The target was a Knr4/Smi1-like domain-containing protein from Tenacibaculum.

Target sequence: MELKYMQQLKDNPNLLVGVTLEGLGEDRILVLESKFNKGKKFPLSFREYLVLGGVKGGTGVVDNDFEELREDCEESLEYTGYKMDRPYFVFDRLDSQYSIFFLDEEKEDPDIYILDAFAKKEENWPLYRDVKYTFSKMINDAIYRRLNNIPL

Starting minibinder sequence: SLKEEYERLRKQKPYWYRVKKDIRQMPAMLGLTEEEAAEKIAEIDEIVARLKAQMEEVKAKMQ

Predicted structure:
């Protein structure tokens, strides 16, 4: 497979001791695209990630139970009474924070946002905020940190 | 209060999600076989299901 974005991930298949890079099968990716993107392909950089490391990527910045991630995120929005105004995909979480990208940007390498309904409710922060980097930069920075023993 | 009880339950979920992610993504580093990892994940799913059910009960009383 010719890679445009995830070459560094392919080159570093053993970022964690005892863990080898393991990707999702095409059938599983198609199911996710059907559920979350109306059957359209995910942005290219994310699709490359899923093929290479969607089961086990070693980076620590992408989870892989995407249905559960979406359900949990929607639960927080329902409880707080907030709603997302754009189509989005959830790929990770930490506490009340959800890492997302938008599905309406027409970009191969989407911008990353943090969604946190409780930070908005309790601290009056924005519902979601631009973290000022793309999906591929996030992955490459995580690889760099793993290789240099820098906490994420 | 019911709000405080809901928040107490909600704040327990992130811990279990983090543990589940670690077990799923790096079982060998935790000293687990794939079978042991699957068993622990199933236990965590049960714990989270109970927390979610309790949260729904509390939410229903707030109405």
């Amino acid at each position: 497979m010719e890679l445009k974005y995830m070459q560094q991930l392919k080159d570093n298949p053993n970022l964690l001791v005892g863990v080898t890079l393991e990707g999702l099968g095409e059938d599983r990716i198609l199911v996710l695209e059907s559920k979350f993107n109306k059957g359209k392909k995910f942005p290219l950089s994310f699709r490359e990630y899923l093929v290479l490391g969607g089961v086990k990527g070693g980076t620590g910045v992408v989870d892989n139970d995407f249905e559960e991630l979406r359900e949990d995120c929607e639960e927080s929005l329902e409880y707080t009474g907030y709603k997302m105004d754009r189509p989005y995909f959830v790929f990770d979480r930490l506490d009340s924070q959800y890492s997302i990208f938008f599905l309406d940007e027409e970009k191969e390498d989407p911008d990353i946002y943090i969604l946190d309904a409780f930070a908005k409710k309790e601290e009056n922060w924005p519902l979601y905020r631009d973290v000022k980097y793309t999906f591929s930069k996030m992955i490459n920075d995580a690889i760099y940190r793993r290789l240099n023993n820098i906490p994420l | 209060s019911l709000k405080e009880e809901y928040e107490r339950l909600r704040k327990q979920k992130p811990y279990w999600y983090r543990v589940k992610k670690d077990i799923r993504q790096m079982p060998a580093m935790l000293g687990l076989t794939e079978e042991e990892a699957a068993e622990k994940i199933a236990e965590i799913d049960e714990i989270v299901a109970r927390l979610k059910a309790q949260m729904e009960e509390v939410k229903a009383k707030m109405q």

All structures and binding outcomes described here were predicted by a model, and none was measured.

## Step 1: position 27

P to L at position 27, in the binder's loop, greatly reduced predicted binding. The proline had only grazed target K56, and leucine found no steady contact. Binder R24 also lost its hydrogen bond to target N64, and binder M29 left target L16, suggesting that proline's rigidity had positioned its neighbors. The starting design remained the incumbent.

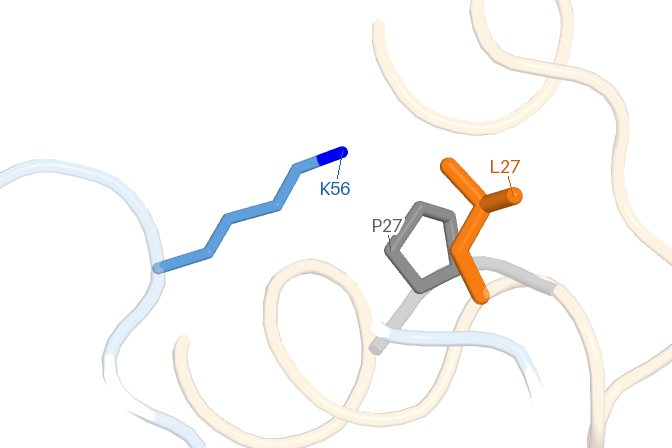
P to L at position 27, with the old side chain gray, the new one orange and target K56 blue. These views use one predicted model apiece and draw its polar contacts as dashes; the discussion ignores those that don't recur across predictions.

## Step 2: position 14

P to K at position 14, in helix 1, was superior by the score and became the incumbent. Lysine kept proline's contact with target D95 and added a salt bridge to target D72 and a hydrogen bond to target Y98. These gains, perhaps with a more regular helix, apparently outweighed the like charge of nearby target R93.

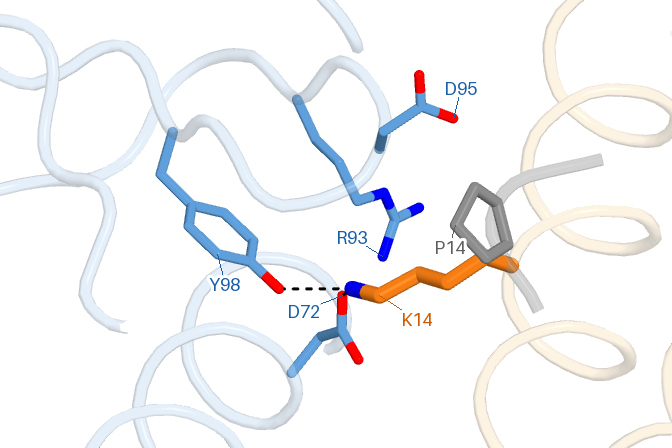
P to K at position 14, with target D72, R93, D95 and Y98.

## Step 3: position 59

In helix 2, K to F at position 59 was expected to enhance affinity and was carried forward. A salt bridge to target E78 gave way to packing against both E78 and Y79. This stretch of target helix seemed to favor an aromatic ring over a flexible charged group.

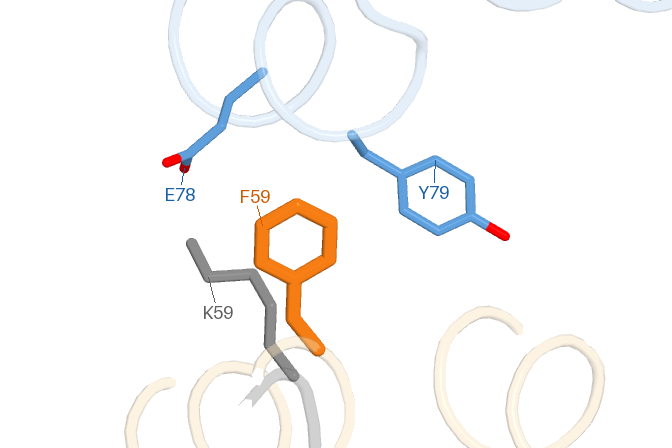
K to F at position 59, with target E78 and Y79.

## Step 4: position 62

M to Y at position 62, near the end of helix 2, was inferior by the score and was dropped. Methionine had rested against target Y79, whereas tyrosine held no lasting contact. The stiffer ring probably could not settle where the flexible chain had.

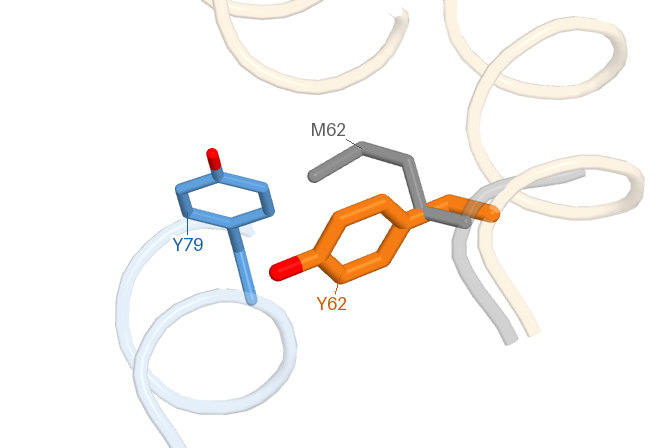
M to Y at position 62, beside target Y79.

## Step 5: positions 10 and 24

Two helix 1 mutations, R to Y at position 10 and R to A at position 24, together reduced predicted binding. Tyrosine kept arginine's contact with target F118 and reached target S96, while alanine gave up light contacts with target K56, N64 and D65. Binder Q25 also lost its hydrogen bond to the backbone of target V62. Losses around position 24 were a plausible cause, but neither mutation was isolated. The incumbent stood.

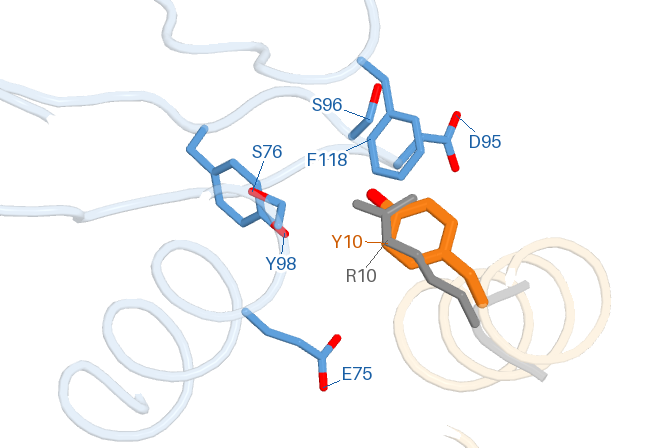
R to Y at position 10, with target residues including S96 and F118.

## Step 6: position 21

K to V at position 21, in helix 1, was predicted to destabilize the complex severely and was discarded. On the target, lysine had formed a salt bridge with D92, donated a hydrogen bond to the G60 backbone and lain against D63. Valine merely brushed D63, so the site appeared to need both reach and a positive tip.

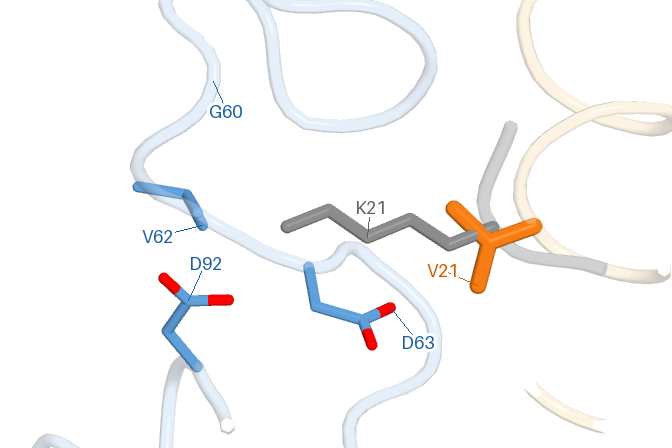
K to V at position 21, with target G60, V62, D63 and D92.

## Step 7: position 20

With K to Q at position 20, in helix 1, the design was far less likely to bind, by the model. Lysine's salt bridges to target D65 and E68 vanished, and neutral glutamine found no steady partner. Binder Y17 and K52 made new polar contacts with target E68, but these apparently could not replace the lost charge pairing. Lysine was retained.

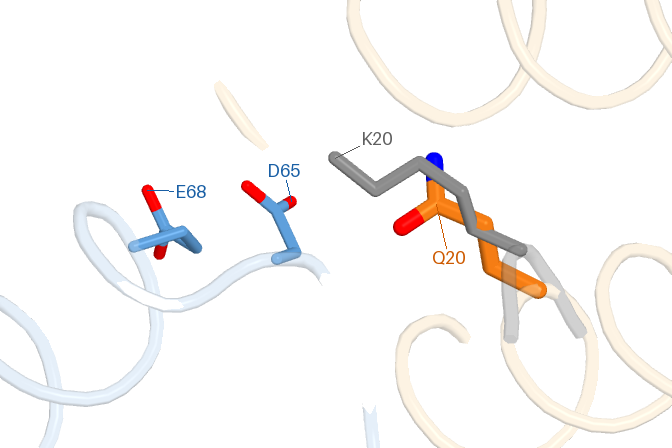
K to Q at position 20, with target D65 and E68.

## Step 8: position 29

M to R at position 29, in the loop, left predicted binding essentially unchanged, and the incumbent stayed. Methionine had nestled against target L16, which arginine only skimmed. Close hydrophobic packing there seemed to contribute little.

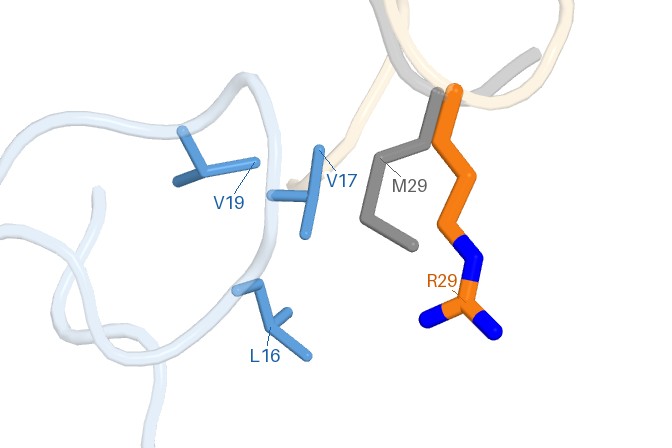
M to R at position 29, with target L16, V17 and V19.

## Step 9: position 55

M to F at position 55, in helix 2, was markedly inferior by the score and was not kept. Both side chains made only glancing contact with target E75, so the local contacts did not explain the result. Binder E7 lost its hydrogen bond and packing with target Y79, possibly because the ring disturbed the neighboring helix.

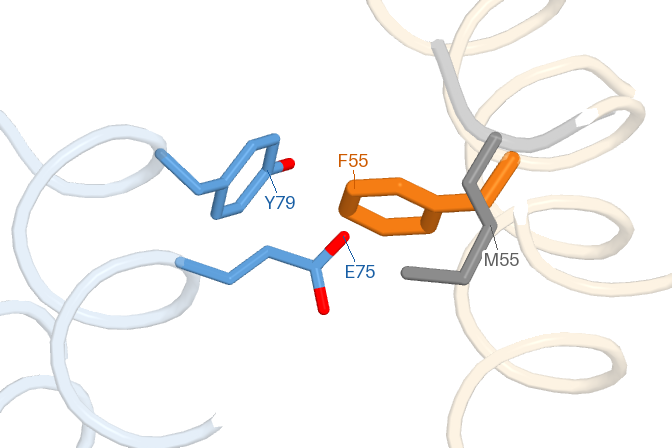
M to F at position 55, with target E75 and Y79.

## Step 10: positions 10 and 25

R to A at position 10 and Q to E at position 25, both in helix 1, were expected to reduce affinity sharply and were rejected. Alanine no longer reached target F118. Glutamate, which lacks glutamine's amide donor, lost the hydrogen bond to the backbone of target V62 and brought negative charge toward an acidic loop. Either mutation, or both, could have been responsible.

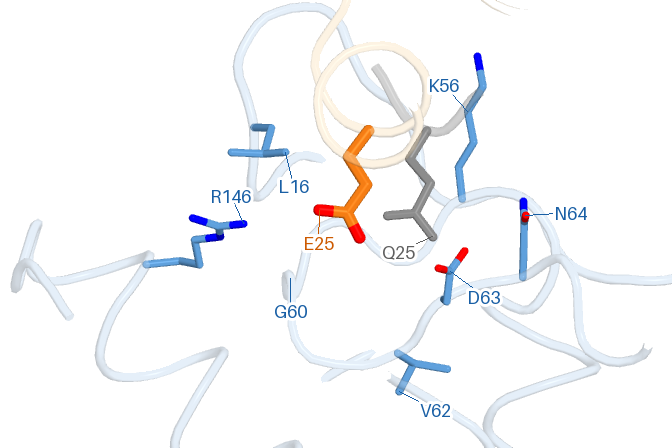
Q to E at position 25, with target residues including G60, V62, D63 and N64.

## Step 11: positions 10 and 28

R to Y at position 10 in helix 1, with A to P at position 28 in the loop, improved predicted binding and gave a new incumbent. Tyrosine again added target S96 to the contact with F118. Proline lay against target G18 and V19, where alanine had hardly met G18.

Elsewhere, binder R18 gained a salt bridge to target D95, and hydrogen bonds formed from the binder's R24 backbone to target K56 and from binder Q25 to target N64. The contrast with step 5 showed that the accompanying mutation mattered, perhaps because proline stiffened the loop, but tyrosine's own contribution remained unknown.

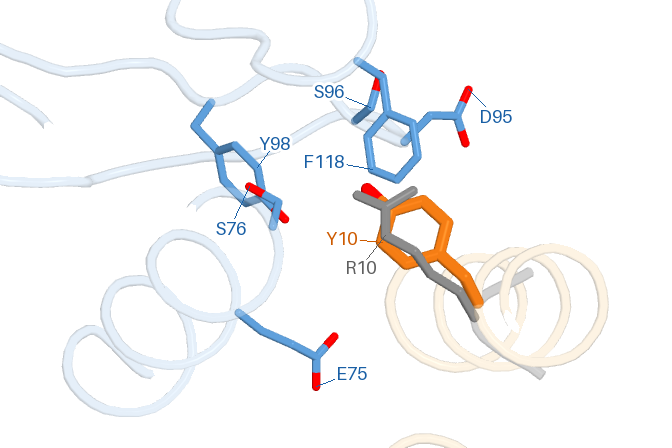
R to Y at position 10, with target residues including D95, S96, Y98 and F118.

## Step 12: position 17

By the model, Y to S at position 17, in helix 1, made the design less likely to bind. The ring had spread across target E68, D72 and R93, whereas serine only brushed E68 and R93. The smaller contact surface probably explained the decline, and tyrosine stayed.

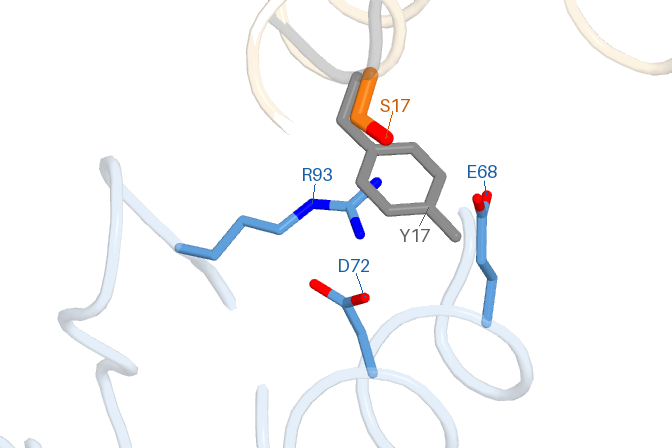
Y to S at position 17, with target E68, D72 and R93.

## Step 13: position 52

K to G at position 52, in helix 2, caused a large drop in predicted binding and was discarded. The salt bridge to target E71 disappeared, as did hydrogen bonds from binder K14, R24 and Q25. Glycine tends to weaken helices, so the cost may have been structural as well as electrostatic.

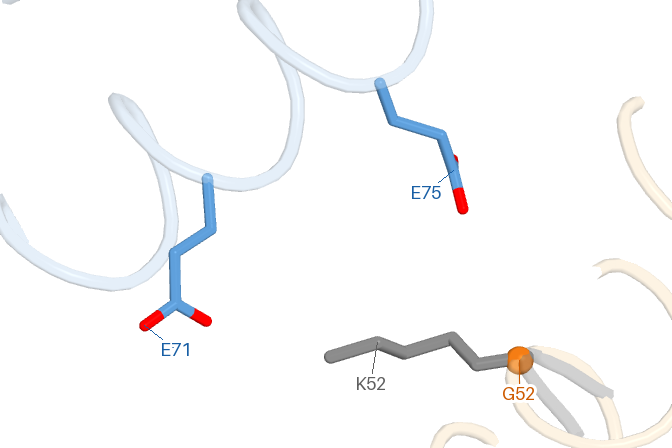
K to G at position 52, with target E71 and E75.

## Step 14: positions 21 and 25

K to L at position 21 and Q to R at position 25, in helix 1, were together predicted to destabilize the complex greatly. Leucine still touched target D63 but lost the D92 salt bridge and the G60 backbone hydrogen bond. Arginine bonded to the target backbone at G60 and V62, in place of glutamine's bonds to V62 and N64. Step 6 made the loss of lysine the likelier cause, though arginine's share was unresolved. Neither was kept.

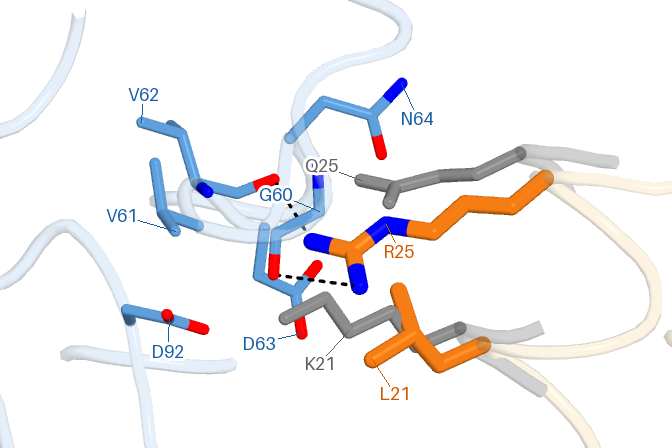
K to L at position 21 and Q to R at position 25, with target G60 through N64 and D92.

## Step 15: position 34

E to V at position 34, early in helix 2, was expected to reduce affinity and was not adopted. Glutamate had formed a salt bridge with target K56, while valine made no persistent contact. The binder's R24 backbone also lost its bond to that lysine, suggesting that glutamate had helped hold it in place.

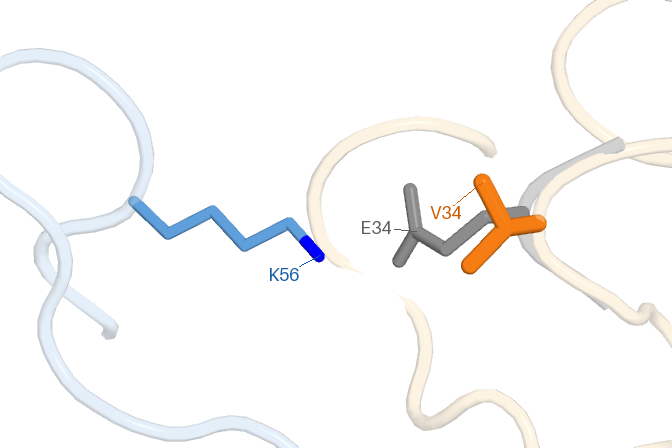
E to V at position 34, beside target K56.

## Step 16: positions 21 and 29

K to R at position 21 in helix 1, with M to W at position 29 in the loop, was inferior by the score, so the incumbent held. Arginine preserved lysine's contacts with target G60, D63 and D92. Tryptophan stayed against target L16 and added a hydrogen bond to the V17 backbone. These contacts did not explain the decline, although the bulkier residues may have shifted the interface: binder Y10 left target S96, and the hydrogen bonds that binder R24 and Q25 had gained in step 11 were lost.

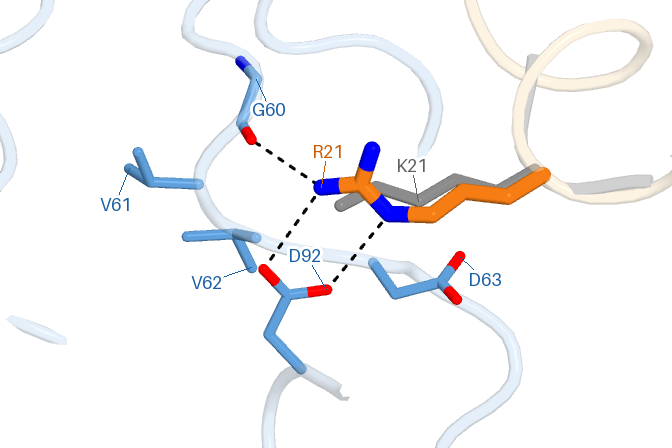
K to R at position 21, with target G60 through D63 and D92.

## The final design

The best design came from step 11 and was far superior to the start by the score, with a confidently predicted interface. It carried R to Y at position 10, P to K at position 14, A to P at position 28 and K to F at position 59.

Final sequence: SLKEEYERLYKQKKYWYRVKKDIRQMPPMLGLTEEEAAEKIAEIDEIVARLKAQMEEVFAKMQ

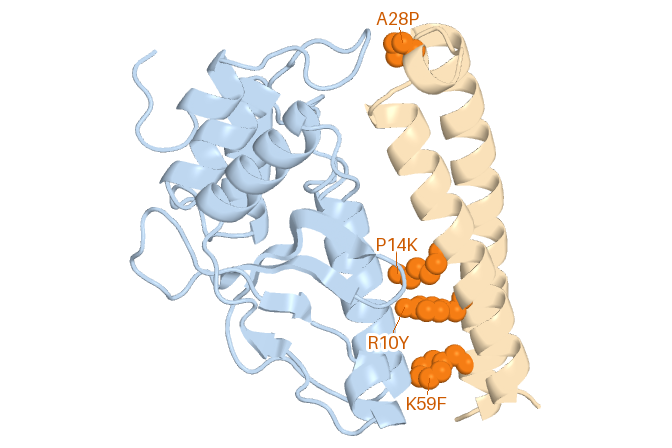
The final complex, with the target pale blue, the binder pale orange and side chains that differ from the start as orange spheres.

## What the predictions favored

Against this largely acidic surface, the predictions favored well-placed binder lysines: K14 for target D72, K20 for target E68, K21 for target D92 and the G60 backbone, and K52 for target E71. The target's basic K56 was better matched by glutamate than by valine at binder position 34.

Aromatic rings were favored at binder position 17, across target E68, D72 and R93, and at position 59, against target E78 and Y79. Proline was favored at loop position 27. Binder Y10 and P28 were supported as a pair, and Q25 supplied hydrogen bonds to target V62 and N64, though it was never changed alone. Binder position 29 tolerated arginine.

The predictions argued against neutralizing binder positions 20, 21, 34 or 52, shrinking Y17, replacing P27 with leucine, or exchanging the flexible M55 and M62 for aromatic rings.